Mutating a nanobody against a plasmid stabilization system protein

Target sequence (possibly one domain of the protein): MRLVYSQEAVADLVRLRDFIADHDPTAAARVAADLIARIDSLCAFPEMGRGVAQALQPDSIRDFIFGKYVVRYTVQGTALVILRIWHHFESSRDSA

Starting nanobody: QVQLQESGGGLVQAGGSLRLSCAASGNTSGINMMGWYRQAPGKEREFVAGILKEETNYADSVKGRFTISRDNAKNTVYLQMNSLKPEDTAVYYCAATITGSMSAYWGQGTQVTVSS

Computed backbone of the complex, before any changes:
């Protein structure tokens, strides 16, 4: 299975790295590298993510939580496509 | 390198229970996700359940009947299978991922047979 990052997912990674770098630049590089390495393992377990209820086909788009990050992805043939990545705290902060 | 060994399979009546175990040995420090797949005769291998830390997921066909759990101190994952049905009959394979790898290690499998 191939791993593909969308343009949006690449931009999400850059945004997340920059956000962390404002507080701890060494942590920013480490966290980004760790997240990419953990995303690689989804290729072996693509069903590990939970189906997104708002998708046209419920299991066509999946979310998986890696620590504090949510990774949104889909399987297209033999490719696992990373669609979006965001910090779990970002969404919960806005709701409070 | 990682070796996975399943145990706990067997023959059980419909409505019964089994508990599968999968012990990991070797270089286990990088193990990330662990889980269970199954393959019935003439069918493709299908996902059953997976676990990473406290995050779990299940195939719809087993949700509410099967429970995955993990003992990190023993590098062992368990699958508690309750309310078993004949359609659960399959070889059950343990799988484990290594952080940074796009491939999984697989066990040899354990047979589960549910009779009516």

The site on the target spanned helical residues from A37 to A44, a loop from F45 to R50, and strand residues R62, F64 and I65. All structures and binding outcomes here were computed, not measured. Numbering runs sequentially along each chain rather than by an antibody scheme. Mutated residues are always the nanobody's, and each mutant was built on and compared with the working design, the best so far.

The first mutant combined N32->S in CDR1 with N57->Y in CDR2. N32 had hydrogen-bonded to target R38 and S41, and N57 to the backbone of target E47 and G49. The mutant was predicted to fall far short of the working design. S32 only grazed target S41, while Y57 lay against target M48 and F64 and bonded to the I65 backbone. These contacts apparently could not replace the original hydrogen bonds.

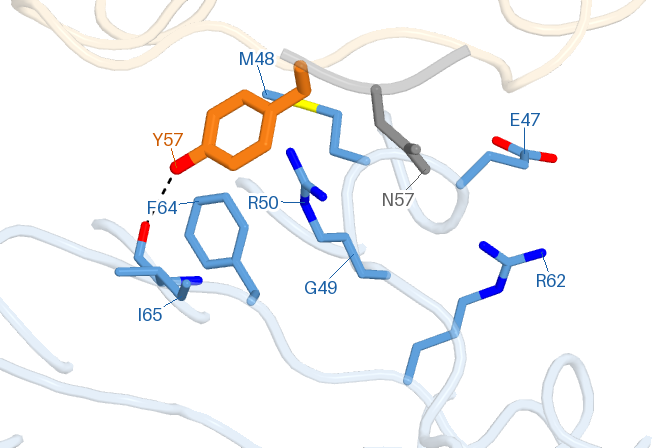
N57->Y near target E47, M48, G49 and F64, with the old side chain gray, the new one orange and target residues blue. Each close-up shows one of several predicted models, with close polar atoms joined by dashes; the text counts only contacts that most of the models share.

Next came M33->F in CDR1 and L52->I in CDR2. M33 had nestled among target L42, F45, M48, F64 and F66, and L52 against the last two. For predicted binding, the pair was very harmful. No reliable complex emerged, perhaps because a rigid ring or an earlier branch did not fit this hydrophobic patch.

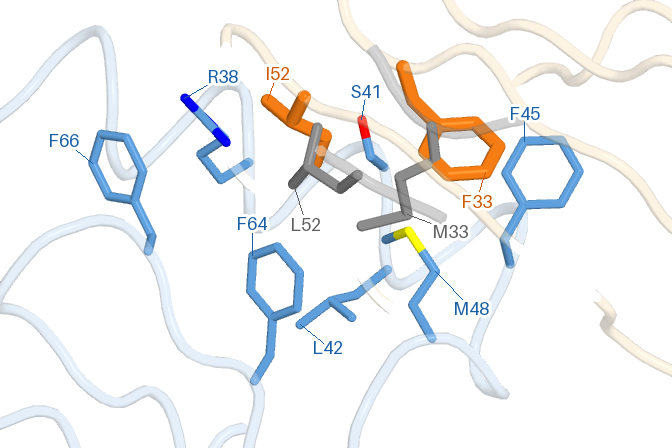
M33->F and L52->I by target F45, M48, F64 and F66.

T56->R and N57->V altered neighbors in CDR2 that bonded to the target loop, T56 through its backbone to R50. With these changes, affinity was expected to decrease. R56 kept that bond and nanobody E55 gained a salt bridge to target R50, but V57 merely touched target M48. Losing the amide's hydrogen bonds was the likely cost.

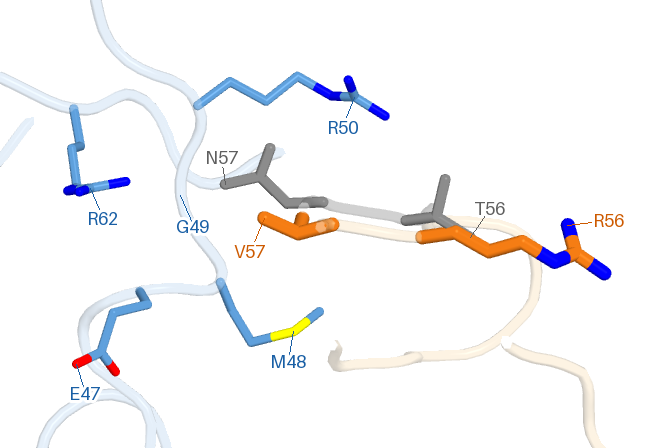
T56->R and N57->V by target E47, G49 and R50.

I51->L changed a CDR2 residue that skimmed target M48, and T97->I a CDR3 residue resting on target S41 and F45. This binder badly underperformed the working design in the prediction. L51 stayed peripheral, and I97 added target A44, but nanobody A95 lost target F45. The larger side chain may have shifted CDR3.

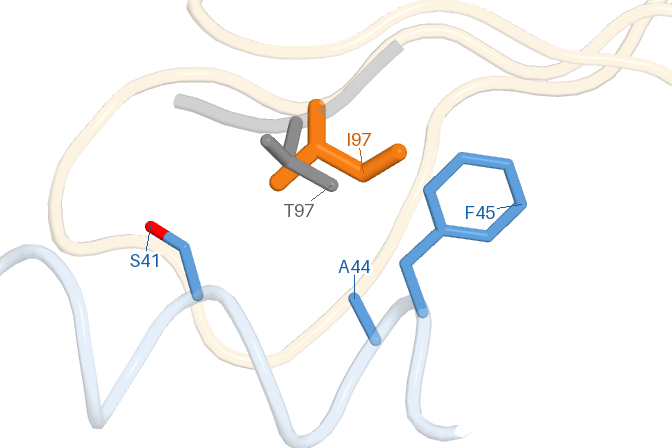
T97->I by target S41, A44 and F45.

M33->G and T97->Y replaced two residues that both leaned on target F45. For modelled binding, this was highly damaging. The binding geometry became uncertain, plausibly because glycine left a cavity or tyrosine crowded the helix.

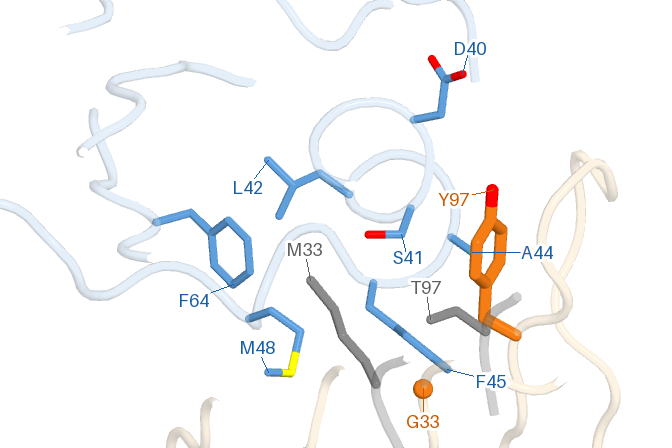
M33->G and T97->Y by target S41, F45 and M48.

G35->M in CDR1 and G50->M in CDR2 put side chains on glycines that just reached target F45 and M48, respectively. Affinity was predicted to drop sharply. The complex could not be modelled convincingly, suggesting that at least one position lacked room.

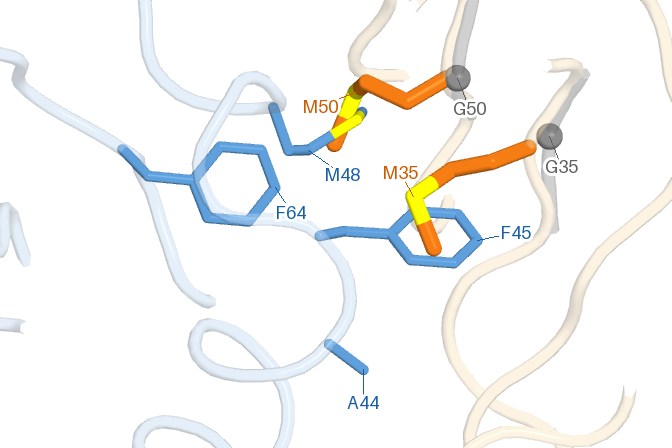
G35->M and G50->M, laid onto the earlier design's pose, by target F45 and M48.

M33->I changed the methionine in the hydrophobic patch, and S101->K a CDR3 serine on the fringe of target D40 and S41. The mutant was predicted to outbind the working design and replaced it. I33 touched only target F45 and M48, while nanobody F47 gained target F45 and nanobody E55 gained target I65. K101 stayed marginal, with no salt bridge. Compact isoleucine may have allowed closer seating, though neither mutation was tested alone.

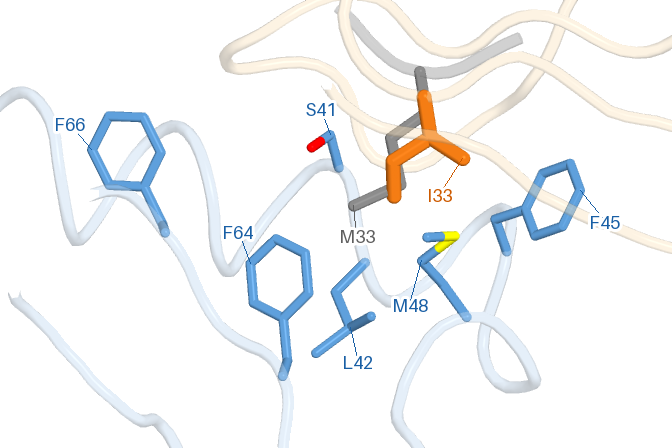
M33->I by target L42, F45, M48 and F64.

N32->L and T97->V swapped polar groups for hydrocarbon. N32 had bonded to target R38 and S41, and T97 now rested on target A44 and F45. For predicted binding, the pair was inconsequential, and it was not kept. L32 lay along target R38, V97 added target S41, and the backbones of nanobody I98 and G100 bonded to that serine. These gains may have offset the lost bonds.

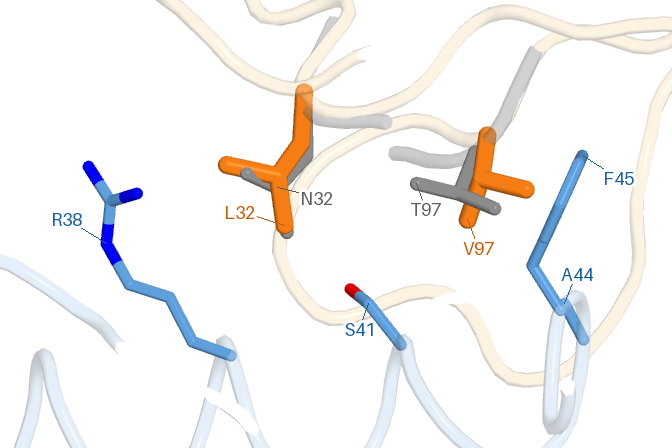
N32->L and T97->V by target R38, S41, A44 and F45.

M34->Y changed a CDR1 residue in slight contact with target F45, and M102->N a CDR3 residue lying on target D40 and C43. Affinity was expected to fall steeply. Y34 gained nothing, N102 kept only C43, and nanobody F47 lost target F45. Position 34 usually faces the nanobody's core, so tyrosine may have disturbed the fold.

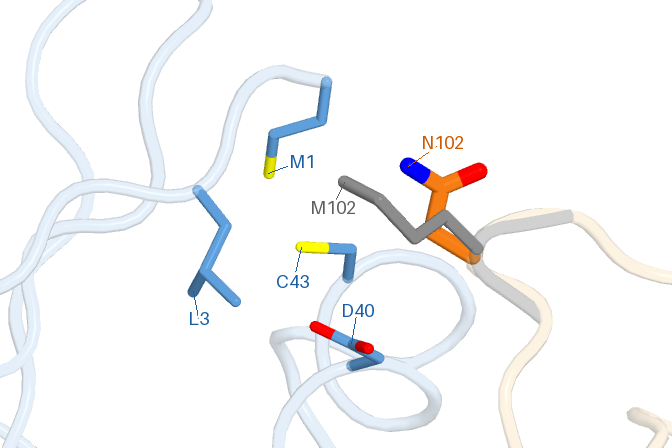
M102->N by target D40 and C43.

E55->K and N57->I altered CDR2, where E55 touched target I65 and N57 held the target loop's backbone. The modelled binder was far weaker than the working design. K55 bonded to the I65 backbone, but I57 only touched target M48, probably forfeiting too much without an amide.

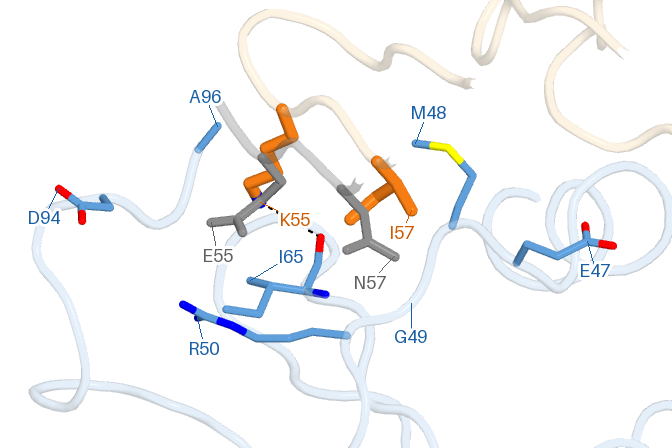
E55->K and N57->I by target E47, G49, R50 and I65.

N57->D and M102->I changed that same loop-binding asparagine and the methionine on target D40 and C43. For predicted binding, they were severely detrimental. I102 kept both contacts, whereas D57 bonded to target G49 but no longer to E47. Aspartate lacks the amide's hydrogen-bond donor and brought negative charge near a glutamate, which may explain the loss.

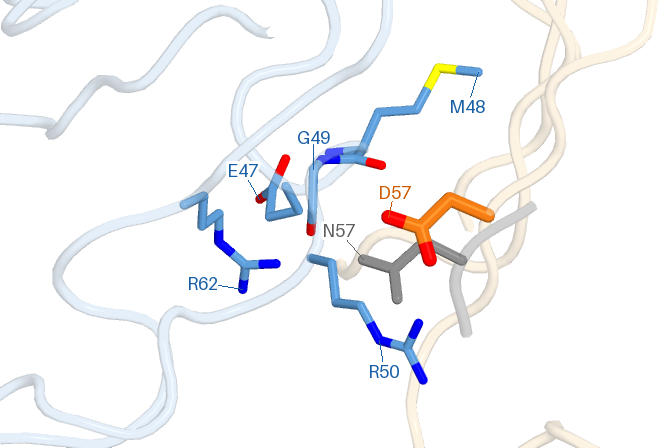
N57->D by target E47, M48 and G49.

G50->N enlarged a glycine bordering target F45 and M48, and L52->A shortened a leucine on target F64. A large decrease in affinity was predicted. No dependable arrangement was found, consistent with crowding at 50, lost packing at 52, or both.

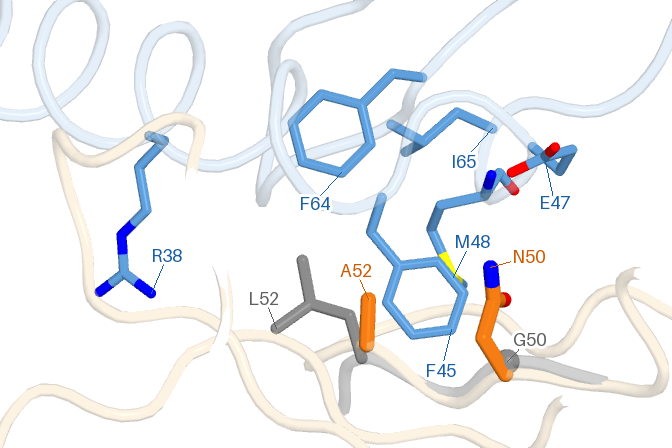
G50->N and L52->A, laid onto the earlier design's pose, by target F45, M48 and F64.

N32->L was paired with M102->T, replacing the partner of target R38 and S41 and that of target D40 and C43. This binder outperformed the working design in the prediction, and both mutations were carried forward. L32 settled on target A37, T102 kept both contacts, and nanobody L52 reached target R38, although nanobody T99 and G100 let go of A37. Smaller threonine may have suited the helix surface, but its contribution was not isolated.

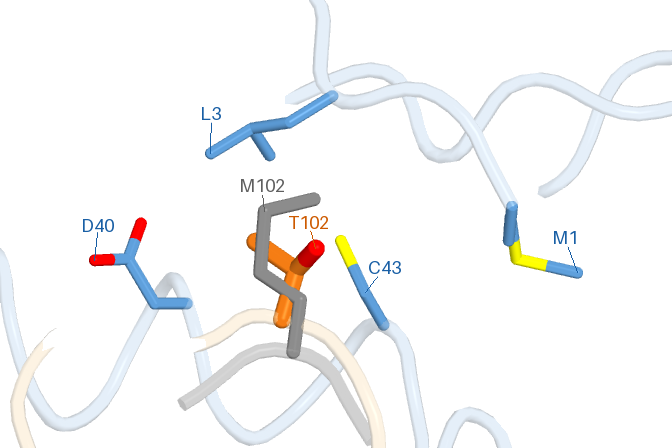
M102->T by target D40 and C43.

I51->W and S103->V, the latter in CDR3, changed residues that brushed target M48 and A44, respectively. For computed binding, this was very harmful. Neither gained real contact, while nanobody F47 lost target F45 and nanobody L52 lost target R38. Tryptophan at a normally inward-facing position may have distorted CDR2.

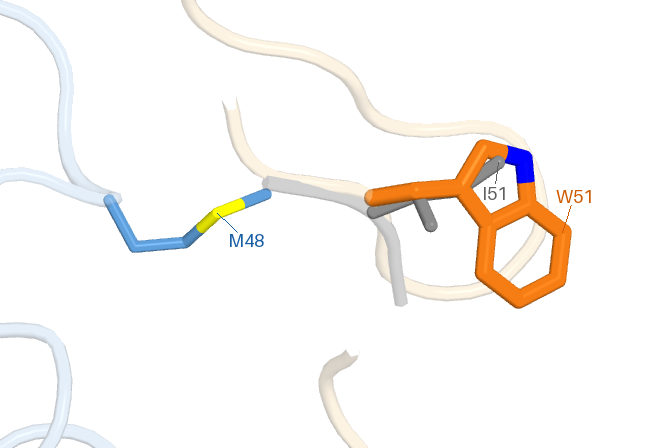
I51->W by target M48.

T56->G and S103->L replaced the threonine whose backbone bonded to target R50 and the serine beside target A44. Affinity was expected to decline. G56 lost the bond, possibly through added flexibility, and L103 found no stable partner.

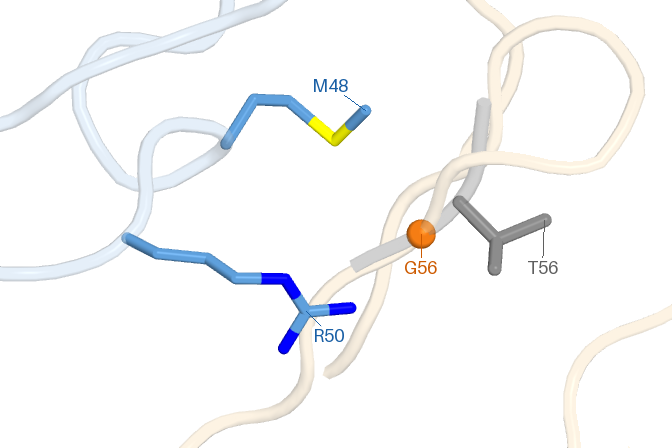
T56->G by target M48 and R50.

G35->L and A95->D, the latter in CDR3, enlarged a glycine close to target F45 and an alanine packed against it. The mutant was predicted to trail the working design by a wide margin. Its placement was unresolved, probably because bulk or buried charge did not suit the space around that ring.

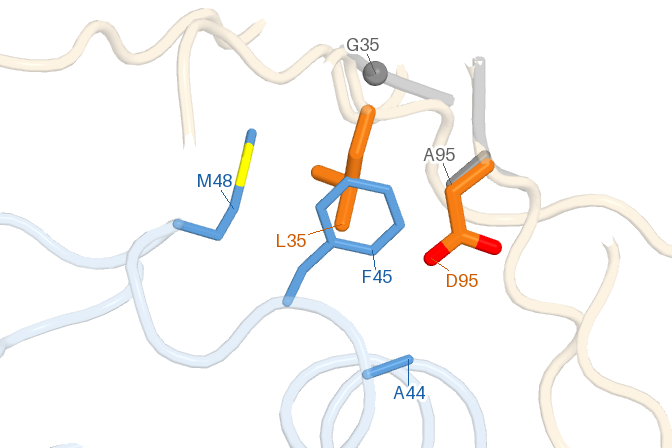
G35->L and A95->D, laid onto the earlier design's pose, by target A44 and F45.

I33->M restored methionine where isoleucine touched target S41, F45 and M48, and T102->N changed the threonine on target D40 and C43. For predicted binding, the pair was unfavorable. M33 added target F64 and N102 kept both contacts, but nanobody F47 lost target F45. This fitted the idea that isoleucine allowed closer seating, without proving it.

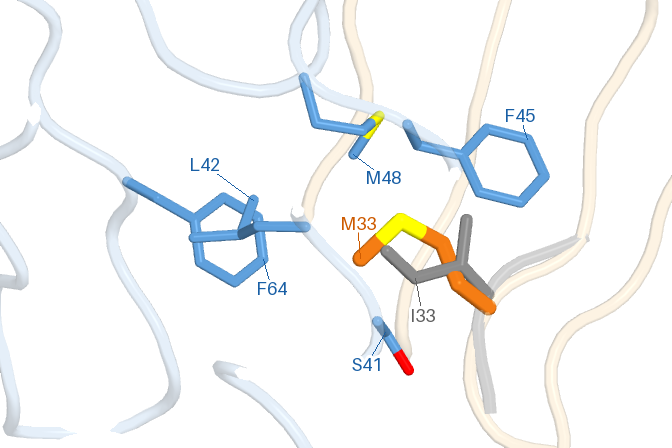
I33->M by target S41, F45, M48 and F64.

T97->V and S103->T were small changes to CDR3, where T97 now hydrogen-bonded to target S41 and S103 skirted target A44. Affinity was predicted to decrease. V97 added target A44 but lost the bond, T103 stayed marginal, and nanobody Y37 lost its bond to the target A44 backbone. Valine had been tolerated earlier, when T97 made no such bond, so the hydroxyl may have mattered more here.

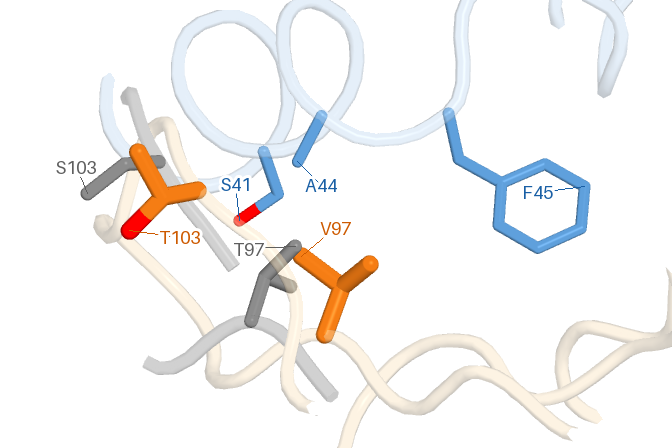
T97->V and S103->T by target S41, A44 and F45.

L52->W and T97->E replaced the leucine on target R38 and F64 and the threonine on target S41 and F45. The modelled binder greatly underperformed the working design. No credible complex formed, perhaps because tryptophan was too large or glutamate buried a charge beside F45.

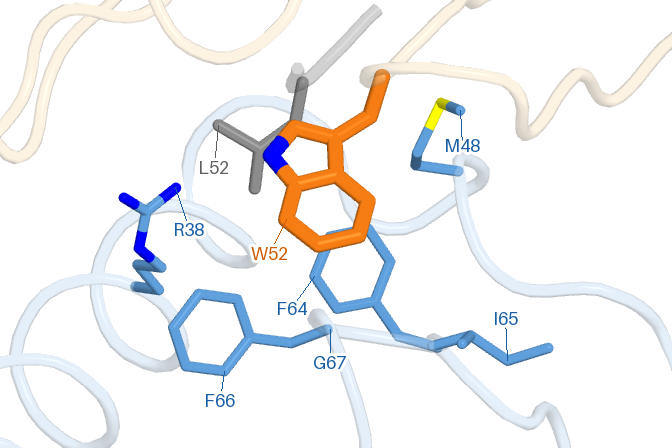
L52->W by target R38, F64 and F66.

The best design carried N32->L, M33->I, S101->K and M102->T. It was predicted to bind far better than the starting nanobody, with a confidently modelled interface.

Final nanobody: QVQLQESGGGLVQAGGSLRLSCAASGNTSGILIMGWYRQAPGKEREFVAGILKEETNYADSVKGRFTISRDNAKNTVYLQMNSLKPEDTAVYYCAATITGKTSAYWGQGTQVTVSS

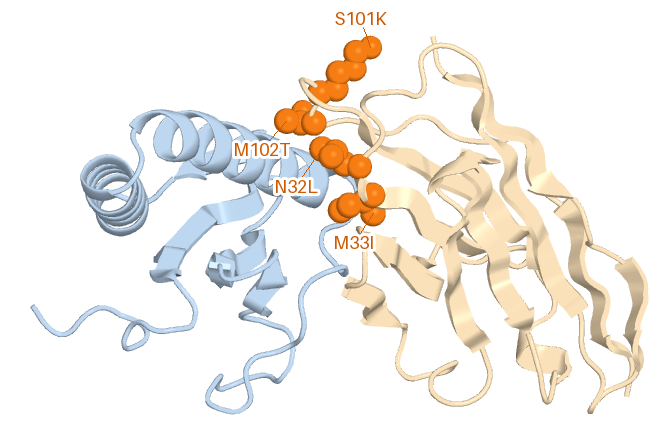
The final complex, with the target pale blue, the nanobody pale orange and the side chains that differ from the start as orange spheres.

The predictions favored a snug, uncharged surround for target F45, supplied by nanobody I33, Y37, F47, A95 and T97, with leucine at 52 covering target F64. Along the target helix, they favored leucine at 32 against A37, threonine at 97 bonding to S41, and threonine at 102 on D40 and C43. The target loop was best served by an amide at nanobody 57 bonding to the backbone of E47 and G49, supported by nanobody Y37 at E47 and T56 at R50. Because mutations came in pairs, these preferences remain inferences. The predictions argued against replacing N57, enlarging nanobody G35 or G50, placing aromatics at nanobody 33, 34, 51, 52 or 97, and putting acids beside target F45.